# Designing a minibinder for a LutC/YkgG family protein

A tyrosine on one of the target's helices stands among the side chains of several binder residues, close to a strand that the binder pairs with edge to edge. The target is a LutC/YkgG family protein from an uncultured Draconibacterium species, and the binder has 82 residues.

Target sequence: MASAREEILKRLENAVHPEPEMPDFDAPVYHAIDKALDLTFKANLEAVNGSVYICKSQQELIEKLRTHLENIADSAIFCAEEKLQNLLTQSNIKHQNYHEEATTMEVGITSCEFLIAHTGSVMVSSAMEGGRQMSVYPPQHVVIAQQEQLVDYLGTAYDKIQQKYIDQLPSQITLVTGPSRTADIEKTLVMGAHGPRELHVFLY

Starting binder: GLILTFKLSFDVDEPPPEIVLDSDDLKLVLRITSAELGDRIFVRGTLFARHNGRIRPNTAPDEADASDRRVSVTFTFLIDDN

Structure prediction before any mutation:
């Protein structure tokens, strides 16, 4: 049975379009960022319906996160990364440790590799424990990040991840610029959205 | 090889600015040139790349919400060193 992807690809092959202009790979292509990186990141991600919570301290982050999660059942909040699990436990935020047979995930809590201010993007990688599963399967993806993980441009993040993992680069790097858009069709209770419908970044 | 994935969310009437990765190792420009939302999703994009190895598309299914004219598109590339 043909998929929507196969139909889209077939249509692209048959379309008539002007030849695109080749970019100048040797010229600088970025506009200078003239605002603080965290404010730039927030503006750019929120322009595509993500949410960013810039917190003054870890304590403020925990307070905002607890309020954000207060109406979501503890059994539906998942985290795979041990460092984050410890933070949540020490902060009295109840959650489940991720396991592959989880059936009712509403929220996946992860860290990230970097935040990219210029594009409003969150970089995650296969090196992160449970990162793919937590960033893809639940309807809501919550990212906990520190100011030190902010970078200006995508190329900066790409260079830094290569330095961080110089011995073994992650097999997969994903740049998420906004939450997924999935139709809420009441007559269609589709299991397994193709990505989180909400993306919330808590930054301190 | 590296699997490099871009998950983009945008309004079909206001496609995002081109996405640029400018690194010594990889130079990549991903441009959304058209997007249409009707009975089906139609998104056209152009990839320009310079890399010592090969870059191959490894596309994933597209997603759409027709009711609010916003789409989510996933572009996946396989980046091989020679």
């Amino acid at each position: 049975m043909a998929s929507a992807r196969e139909e889209i690809l077939k249509r692209l092959e048959n379309a008539v379009h002007p030849e695109p202009e080749m970019p100048d790979f040797d010229a600088p292509v970025y506009h200078a960022i003239d605002k603080a990186l965290d404010l730039t990141f927030k503006a750019n991600l929120e322009a595509v319906n993500g949410s960013v919570y810039i917190c003054k301290s870890q304590q403020e982050l925990i307070e905002k996160l607890r309020t954000h999660l207060e109406n979501i059942a503890d059994s539906a909040i998942f985290c795979a990364e041990e460092k984050l699990q410890n933070l949540l436990t020490q902060s009295n935020i109840k959650h489940q440790n991720y396991h592959e047979e989880a059936t009712t995930m509403e929220v996946g809590i992860t860290s990230c590799e970097f935040l990219i201010a210029h594009t409003g993007s969150v970089m995650v990688s296969s090196a992160m424990e449970g990162g793919r599963q937590m960033s893809v399967y639940p309807p809501q993806h919550v990212v906990i990040a520190q100011q030190e993980q902010l970078v200006d441009y995508l190329g900066t993040a790409y260079d830094k991840i290569q330095q961080k993992y110089i011995d073994q680069l992650p097999s997969q790097i994903t740049l998420v610029t906004g939450p997924s858009r999935t139709a809420d069709i009441e007559k269609t209770l589709v299991m397994g959205a193709h990505g989180p419908r909400e993306l919330h970044v808590f930054l301190y | 090889g590296l699997i490099l994935t871009f998950k983009l969310s945008f309004d079909v009437d206001e496609p995002p600015p081109e996405i640029v990765l400018d690194s010594d190792d990889l130079k990549l420009v991903l441009r959304i040139t058209s997007a249409e939302l009707g009975d089906r999703i139609f998104v056209r994009g152009t990839l320009f790349a310079r890399h010592n190895g090969r870059i191959r598309p490894n596309t994933a299914p597209d997603e759409a919400d027709a009711s609010d004219r916003r789409v989510s598109v996933t572009f996946t590339f396989l980046i091989d060193d020679n």

All structures and binding outcomes here come from computed models of the complex, not from measurement. Each variant is made from the current lead, initially the starting binder, and compared with it. Substitutions are always in the binder, and the residues they contact are the target's.

## The proline-rich loop and the paired strand

What happens when the binder's Phe48, which lies along the target's loop from Pro20 to Pro23, changes to Trp?

Prediction: Binding is essentially unchanged, and the lead stays. Trp48 keeps Met22 and Pro23, trading Pro20 and Glu21 for Phe25. This loop seems to accept either aromatic ring.

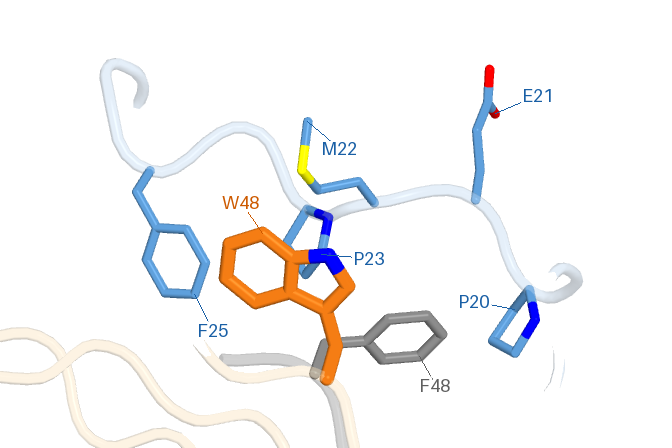
Phe48 to Trp beside the target's Pro20, Met22, Pro23 and Phe25, with the old side chain gray, the new one orange and target residues blue. Dashes in these pictures mark polar contacts in a single prediction; the description keeps to bonds found in a majority of the models.

How does the binder respond to Phe6 to Lys with Glu63 to Ser? Phe6 rests against the target's Leu175, while Glu63 hydrogen-bonds to Ser180 and touches His194.

Prediction: Computed binding goes down sharply, and the model cannot place the binder reliably. A charge beside Leu175 is plausibly costly, but the loss of the glutamate's contacts could also matter.

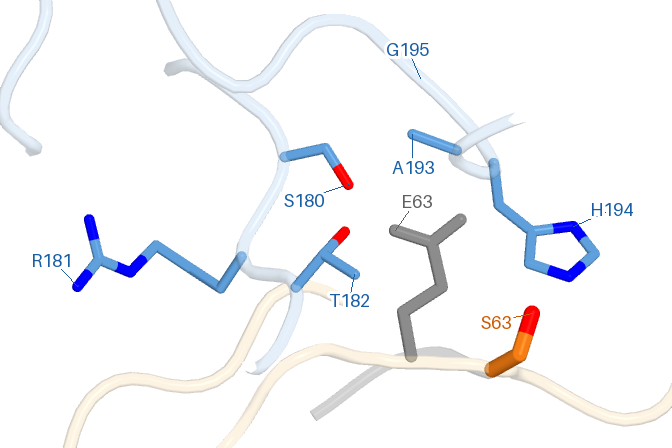
Glu63 to Ser, laid onto the earlier design's pose, near the target's Ser180, Arg181 and His194.

## Around the Tyr158 helix

What follows from Leu26 to Asp with Asp68 to Phe? Leu26 leans on the target's Tyr158, and Asp68 forms a salt bridge with Arg181.

Prediction: The variant is predicted to bind far worse. Asp26 only grazes Tyr158, and Phe68 finds no lasting partner. A nonpolar contact and a charge pair disappear together, so either may be responsible.

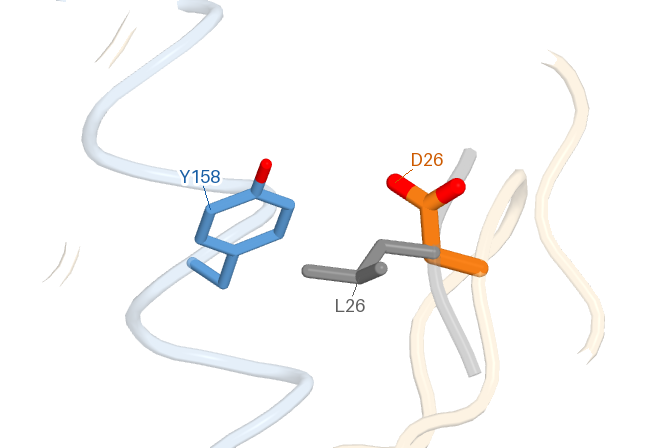
Leu26 to Asp beside the target's Tyr158.

What about Leu21 to Lys with Asp68 to Ser? Leu21 nestles against the target's Leu154, Gly155 and Tyr158, and Asp68 pairs with Arg181.

Prediction: Predicted affinity decreases greatly, with no dependable model of the complex. Lysine probably suits this largely nonpolar patch poorly, though its effect cannot be separated from removing the aspartate.

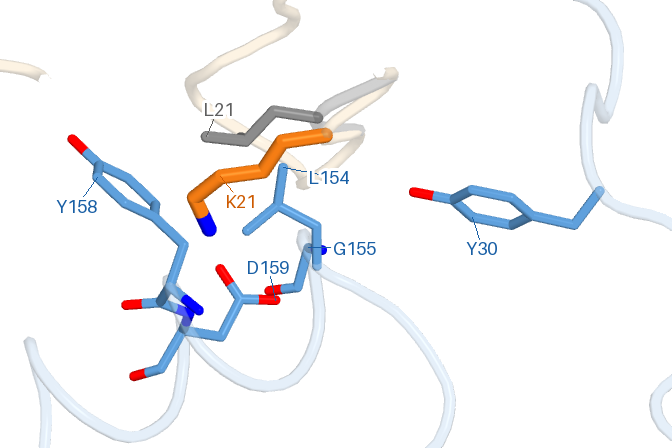
Leu21 to Lys, laid onto the earlier design's pose, near the target's Leu154, Gly155 and Tyr158.

## The binder's sheet and its edge

Does Ile41 to Leu matter, at a strand position with no consistent target contact?

Prediction: Computed binding holds about level, and the lead is retained. Leu41 makes no lasting contact either, as might be expected for a conservative swap outside the contact surface.

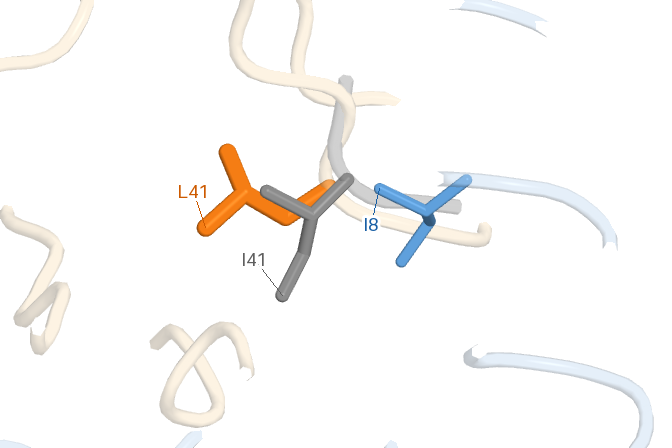
Ile41 to Leu, with the target's Ile8.

What do Ser9 to Pro and Arg70 to Asp do together? Ser9 pairs its backbone with the target's Thr177, touches Gly178 and hydrogen-bonds to the backbone of Pro179. Arg70 lies against the similarly charged Arg181.

Prediction: Predicted binding is greatly reduced. The binder shifts, and Pro9 touches Val48, Thr177 and Arg181 without the serine's hydrogen bonds. Asp70 gains a salt bridge to Arg181 as the binder's Asp68 loses its own. Proline has no backbone NH to donate, so disrupted strand pairing is a likely contributor.

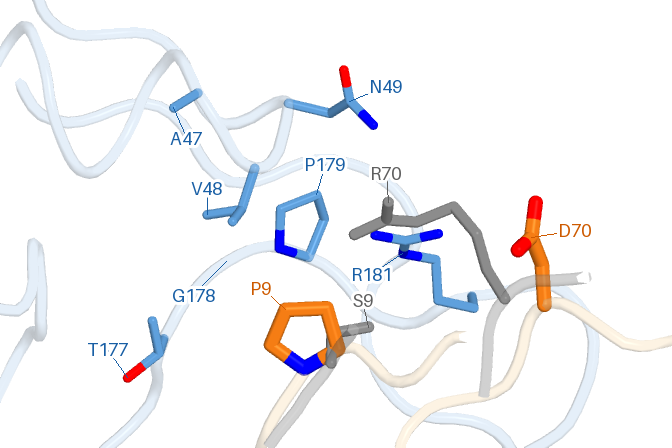
Ser9 to Pro and Arg70 to Asp, with the target's Val48, Thr177, Pro179 and Arg181.

## Across the helix, loop and strand

How does Ser23 to Tyr with Thr46 to Glu fare? Ser23 brushes the target's Tyr158 and Asp159, and Thr46 sits against Pro20.

Prediction: This pair is predicted to bind much worse. Tyr23 contacts Tyr158 and Asp159 and hydrogen-bonds to Gln162, while Glu46 stays on Pro20. However, the binder moves: its Leu21 leaves the target's Gly155, and its Asp22 leaves Tyr30. The bulky ring may displace its neighbors, although the glutamate is not cleared of blame.

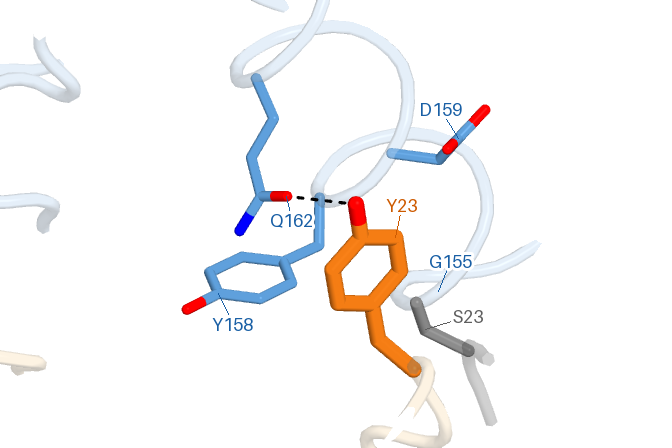
Ser23 to Tyr near the target's Gly155, Tyr158, Asp159 and Gln162.

What comes of combining Phe6 to Tyr with Phe48 to Trp? Phe6 touches the target's Leu175, and Phe48 covers Pro20 through Pro23.

Prediction: Predicted affinity increases, and this variant becomes the current lead. Tyr6 keeps Leu175, adds Leu154 and hydrogen-bonds to Ser121 and Thr177. Trp48 lies along Glu21 to Pro23. Since Trp48 alone made no difference, the gain points to Tyr6, which offers a hydroxyl while preserving the aromatic ring.

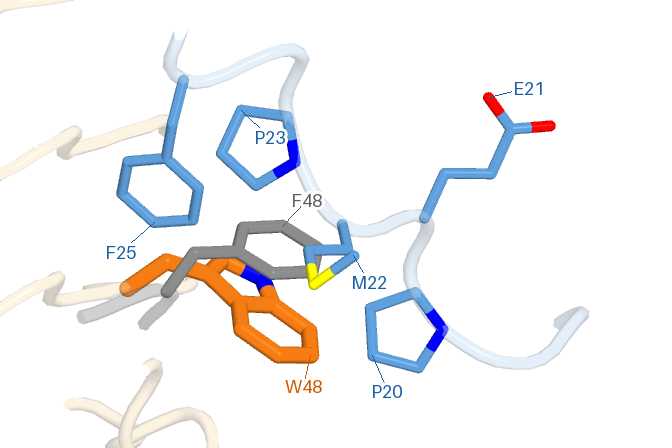
Phe48 to Trp beside the target's Glu21, Met22 and Pro23.

## The periphery

What is the effect of Pro61 to Glu, where the proline has no regular contact with the target?

Prediction: Computed binding goes up, and Glu61 joins Tyr6 and Trp48 in the current lead. The glutamate has no steady partner either, so direct contacts do not explain the gain. Tyr6 loses both of its side-chain hydrogen bonds in this model, which cautions against relying on them to explain the earlier improvement.

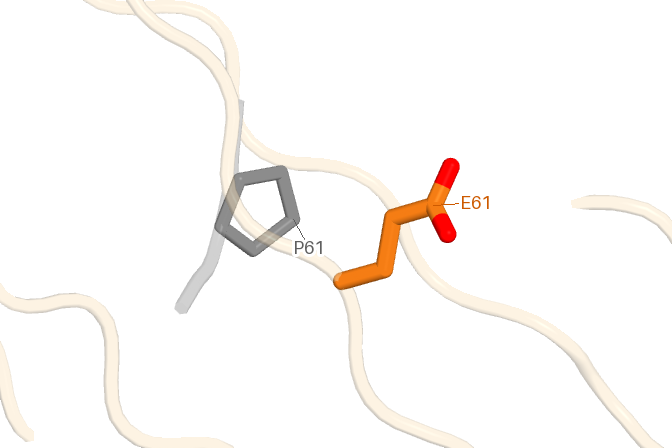
Pro61 to Glu, with no target residue near enough to be drawn.

## Between the helix and the target's strand

How do Leu21 to Trp and Ser23 to Tyr behave together? Leu21 fits against the target's Leu154, Gly155 and Tyr158, and Ser23 now touches Tyr158.

Prediction: Predicted binding falls steeply. Trp21 keeps Leu154 but turns from Gly155 and Tyr158 toward Thr119 and Leu175, while Tyr23 takes over the vacated contacts. Two large rings may be more than this stretch of helix can comfortably accommodate.

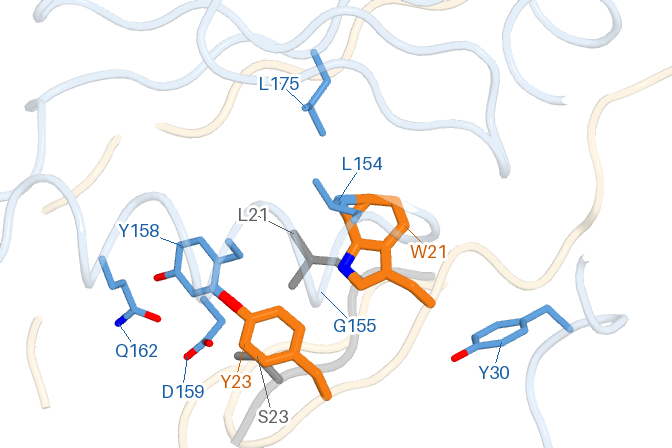
Leu21 to Trp and Ser23 to Tyr, with the target's Leu154, Gly155, Tyr158 and Leu175.

What does Leu2 to Phe do at the start of the paired strand, where the leucine contacts the target's Gln172 and Ile173?

Prediction: There is no appreciable change in predicted affinity, and the lead stands. Phe2 keeps Ile173 and reaches Tyr158, Leu169 and Ser171, while a few contacts elsewhere lapse. There appears to be room for a ring, but little reward.

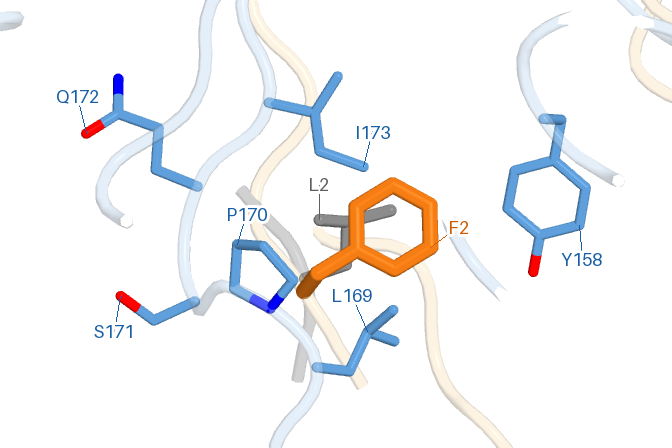
Leu2 to Phe near the target's Tyr158, Leu169, Ser171 and Ile173.

And if Leu2 to Phe is joined by Leu4 to Ile? Leu2 touches the target's Gln172 and Ile173, and Leu4 rests on Ile173 and Leu175.

Prediction: Predicted binding is unchanged, so neither substitution is kept. Phe2 makes the same contacts as before, and Ile4 meets Ile173 and Leu175 only lightly. Backbone pairing may hold this strand well enough to tolerate a looser side-chain fit.

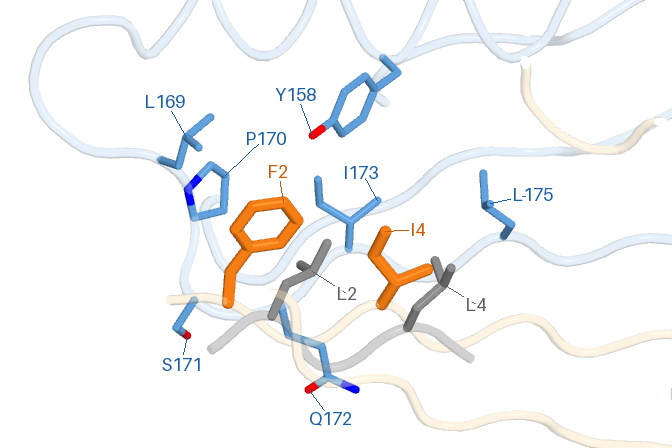
Leu2 to Phe and Leu4 to Ile, with the target's Tyr158, Leu169, Ile173 and Leu175.

Does Leu21 to Ile make a difference, given the leucine's contacts with the target's Leu154, Gly155 and Tyr158?

Prediction: Computed binding drops a long way. Ile21 retains Leu154 and Tyr158 but misses Gly155, and the binder's distant Ser72 loses its packing against Ser180 and Arg181. Isoleucine is as large and as nonpolar as leucine but branches nearer the backbone, so shape is probably what counts here.

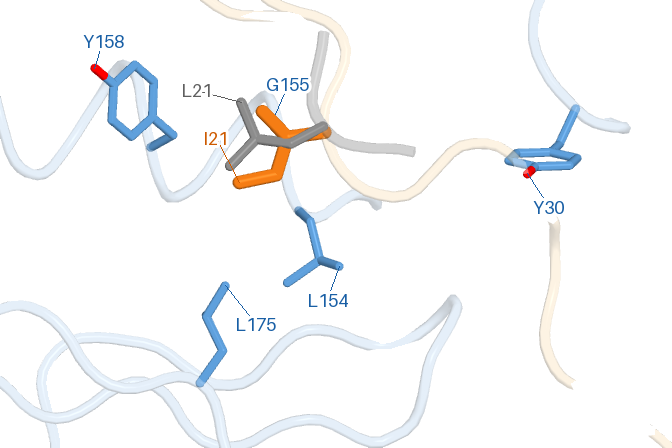
Leu21 to Ile beside the target's Leu154, Gly155 and Tyr158.

What about Leu21 to Trp on its own, replacing the leucine that meets the target's Leu154, Gly155 and Tyr158?

Prediction: It too is predicted to bind far worse. Trp21 touches Leu154 and Tyr158 but not Gly155. Glycine leaves a shallow hollow on a helix, and leucine may fit it in a way that isoleucine, tryptophan and charged lysine do not.

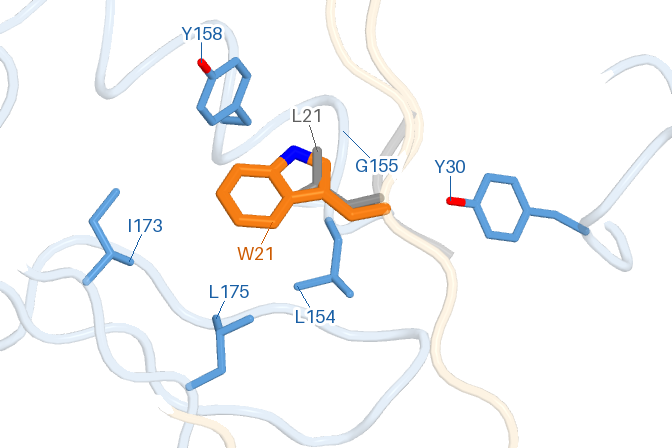
Leu21 to Trp beside the target's Leu154, Gly155 and Tyr158.

## The loops on either side of the paired strand

What results from Trp48 to Phe with Ala64 to Val? In the current lead, Trp48 spans the target's Pro20 to Pro23 and Phe25, while Ala64 has no persistent contact.

Prediction: Predicted binding is improved, making this variant the current lead. Phe48 keeps all of those contacts except Glu21, and Val64 just reaches Lys187. The two rings performed alike earlier, which hints at a role for valine, a residue well suited to strands. Still, Val64 is not tested alone, and the contacts offer no clear explanation.

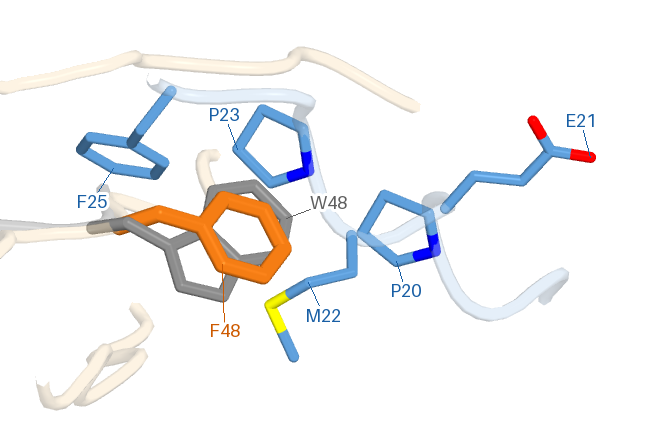
Trp48 to Phe beside the target's Pro20, Met22, Pro23 and Phe25.

What do Ile19 to Leu and Arg70 to Glu bring? Ile19 skims the target's Thr119 and Leu154, and Arg70 now rests against Asn49.

Prediction: Predicted affinity decreases. Leu19 retains only a faint contact with Thr119, and Glu70 leaves Asn49 to form a salt bridge with Arg181. As with Asp70, the new charge pair comes without a net gain, though in both cases a second substitution clouds the cause.

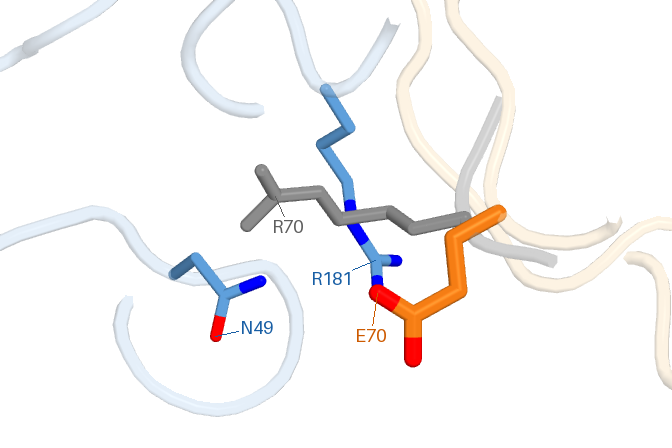
Arg70 to Glu, with the target's Asn49 and Arg181.

How does Ser9 to Pro fare alongside Phe42 to Leu? Ser9 hydrogen-bonds to the backbone of the target's Thr177 and Pro179 and touches Gly178, while Phe42 has no stable contact in this lead.

Prediction: Computed binding goes down markedly. Pro9 touches Val48, Thr177 and Gly178 but again lacks the serine's hydrogen bonds, and Leu42 picks up His17. Both variants containing Pro9 do badly, which casts suspicion on the proline without isolating it.

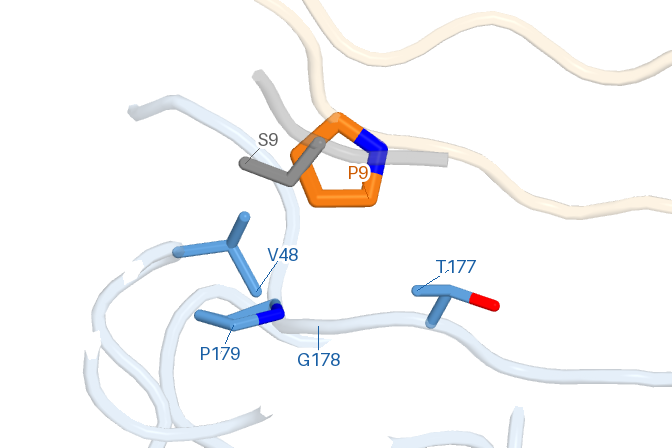
Ser9 to Pro near the target's Val48, Thr177, Gly178 and Pro179.

## What this target wants from a binder

The best design carries Phe6 to Tyr, Pro61 to Glu and Ala64 to Val, with position 48 back at Phe. It is predicted to bind far better than the starting binder, and its interface is modelled with confidence.

Final binder: GLILTYKLSFDVDEPPPEIVLDSDDLKLVLRITSAELGDRIFVRGTLFARHNGRIRPNTAEDEVDASDRRVSVTFTFLIDDN

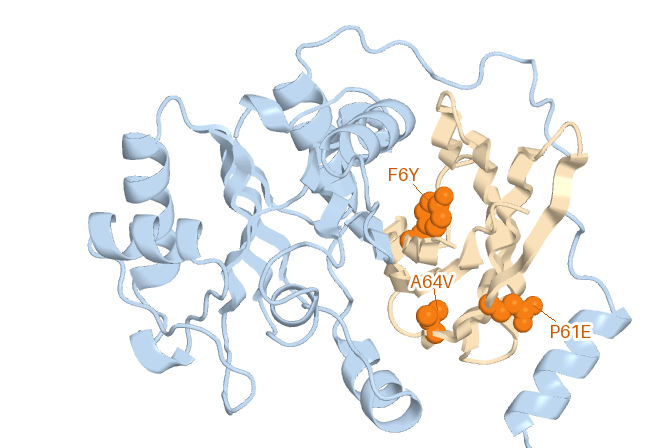
The final complex, with the target pale blue, the binder pale orange and the side chains that differ from the start as orange spheres.

The predictions favor a binder that extends the target's sheet, with its Ile3, Thr5, Lys7 and Ser9 making backbone hydrogen bonds along the target's Ser171 to Thr177. On that strand, they favor Tyr at position 6, facing the target's Leu175, and tolerate Leu or Phe at position 2 and Leu or Ile at position 4.

Against the Tyr158 helix, the clearest preference is for leucine itself at binder position 21, with nonpolar Leu26 and small Ser23 best left in place. The target's proline-rich loop accepts either Phe or Trp at binder position 48. At the periphery, Glu61 and Val64 accompany predicted gains for reasons that remain unclear.

The models argue against Ile or Trp at position 21. Less firmly, because these substitutions come in pairs, they also discourage charges at positions 6, 21 and 26, proline at 9 and tyrosine at 23. An acid at position 70 can pair with the target's Arg181, but neither variant carrying one improves predicted binding.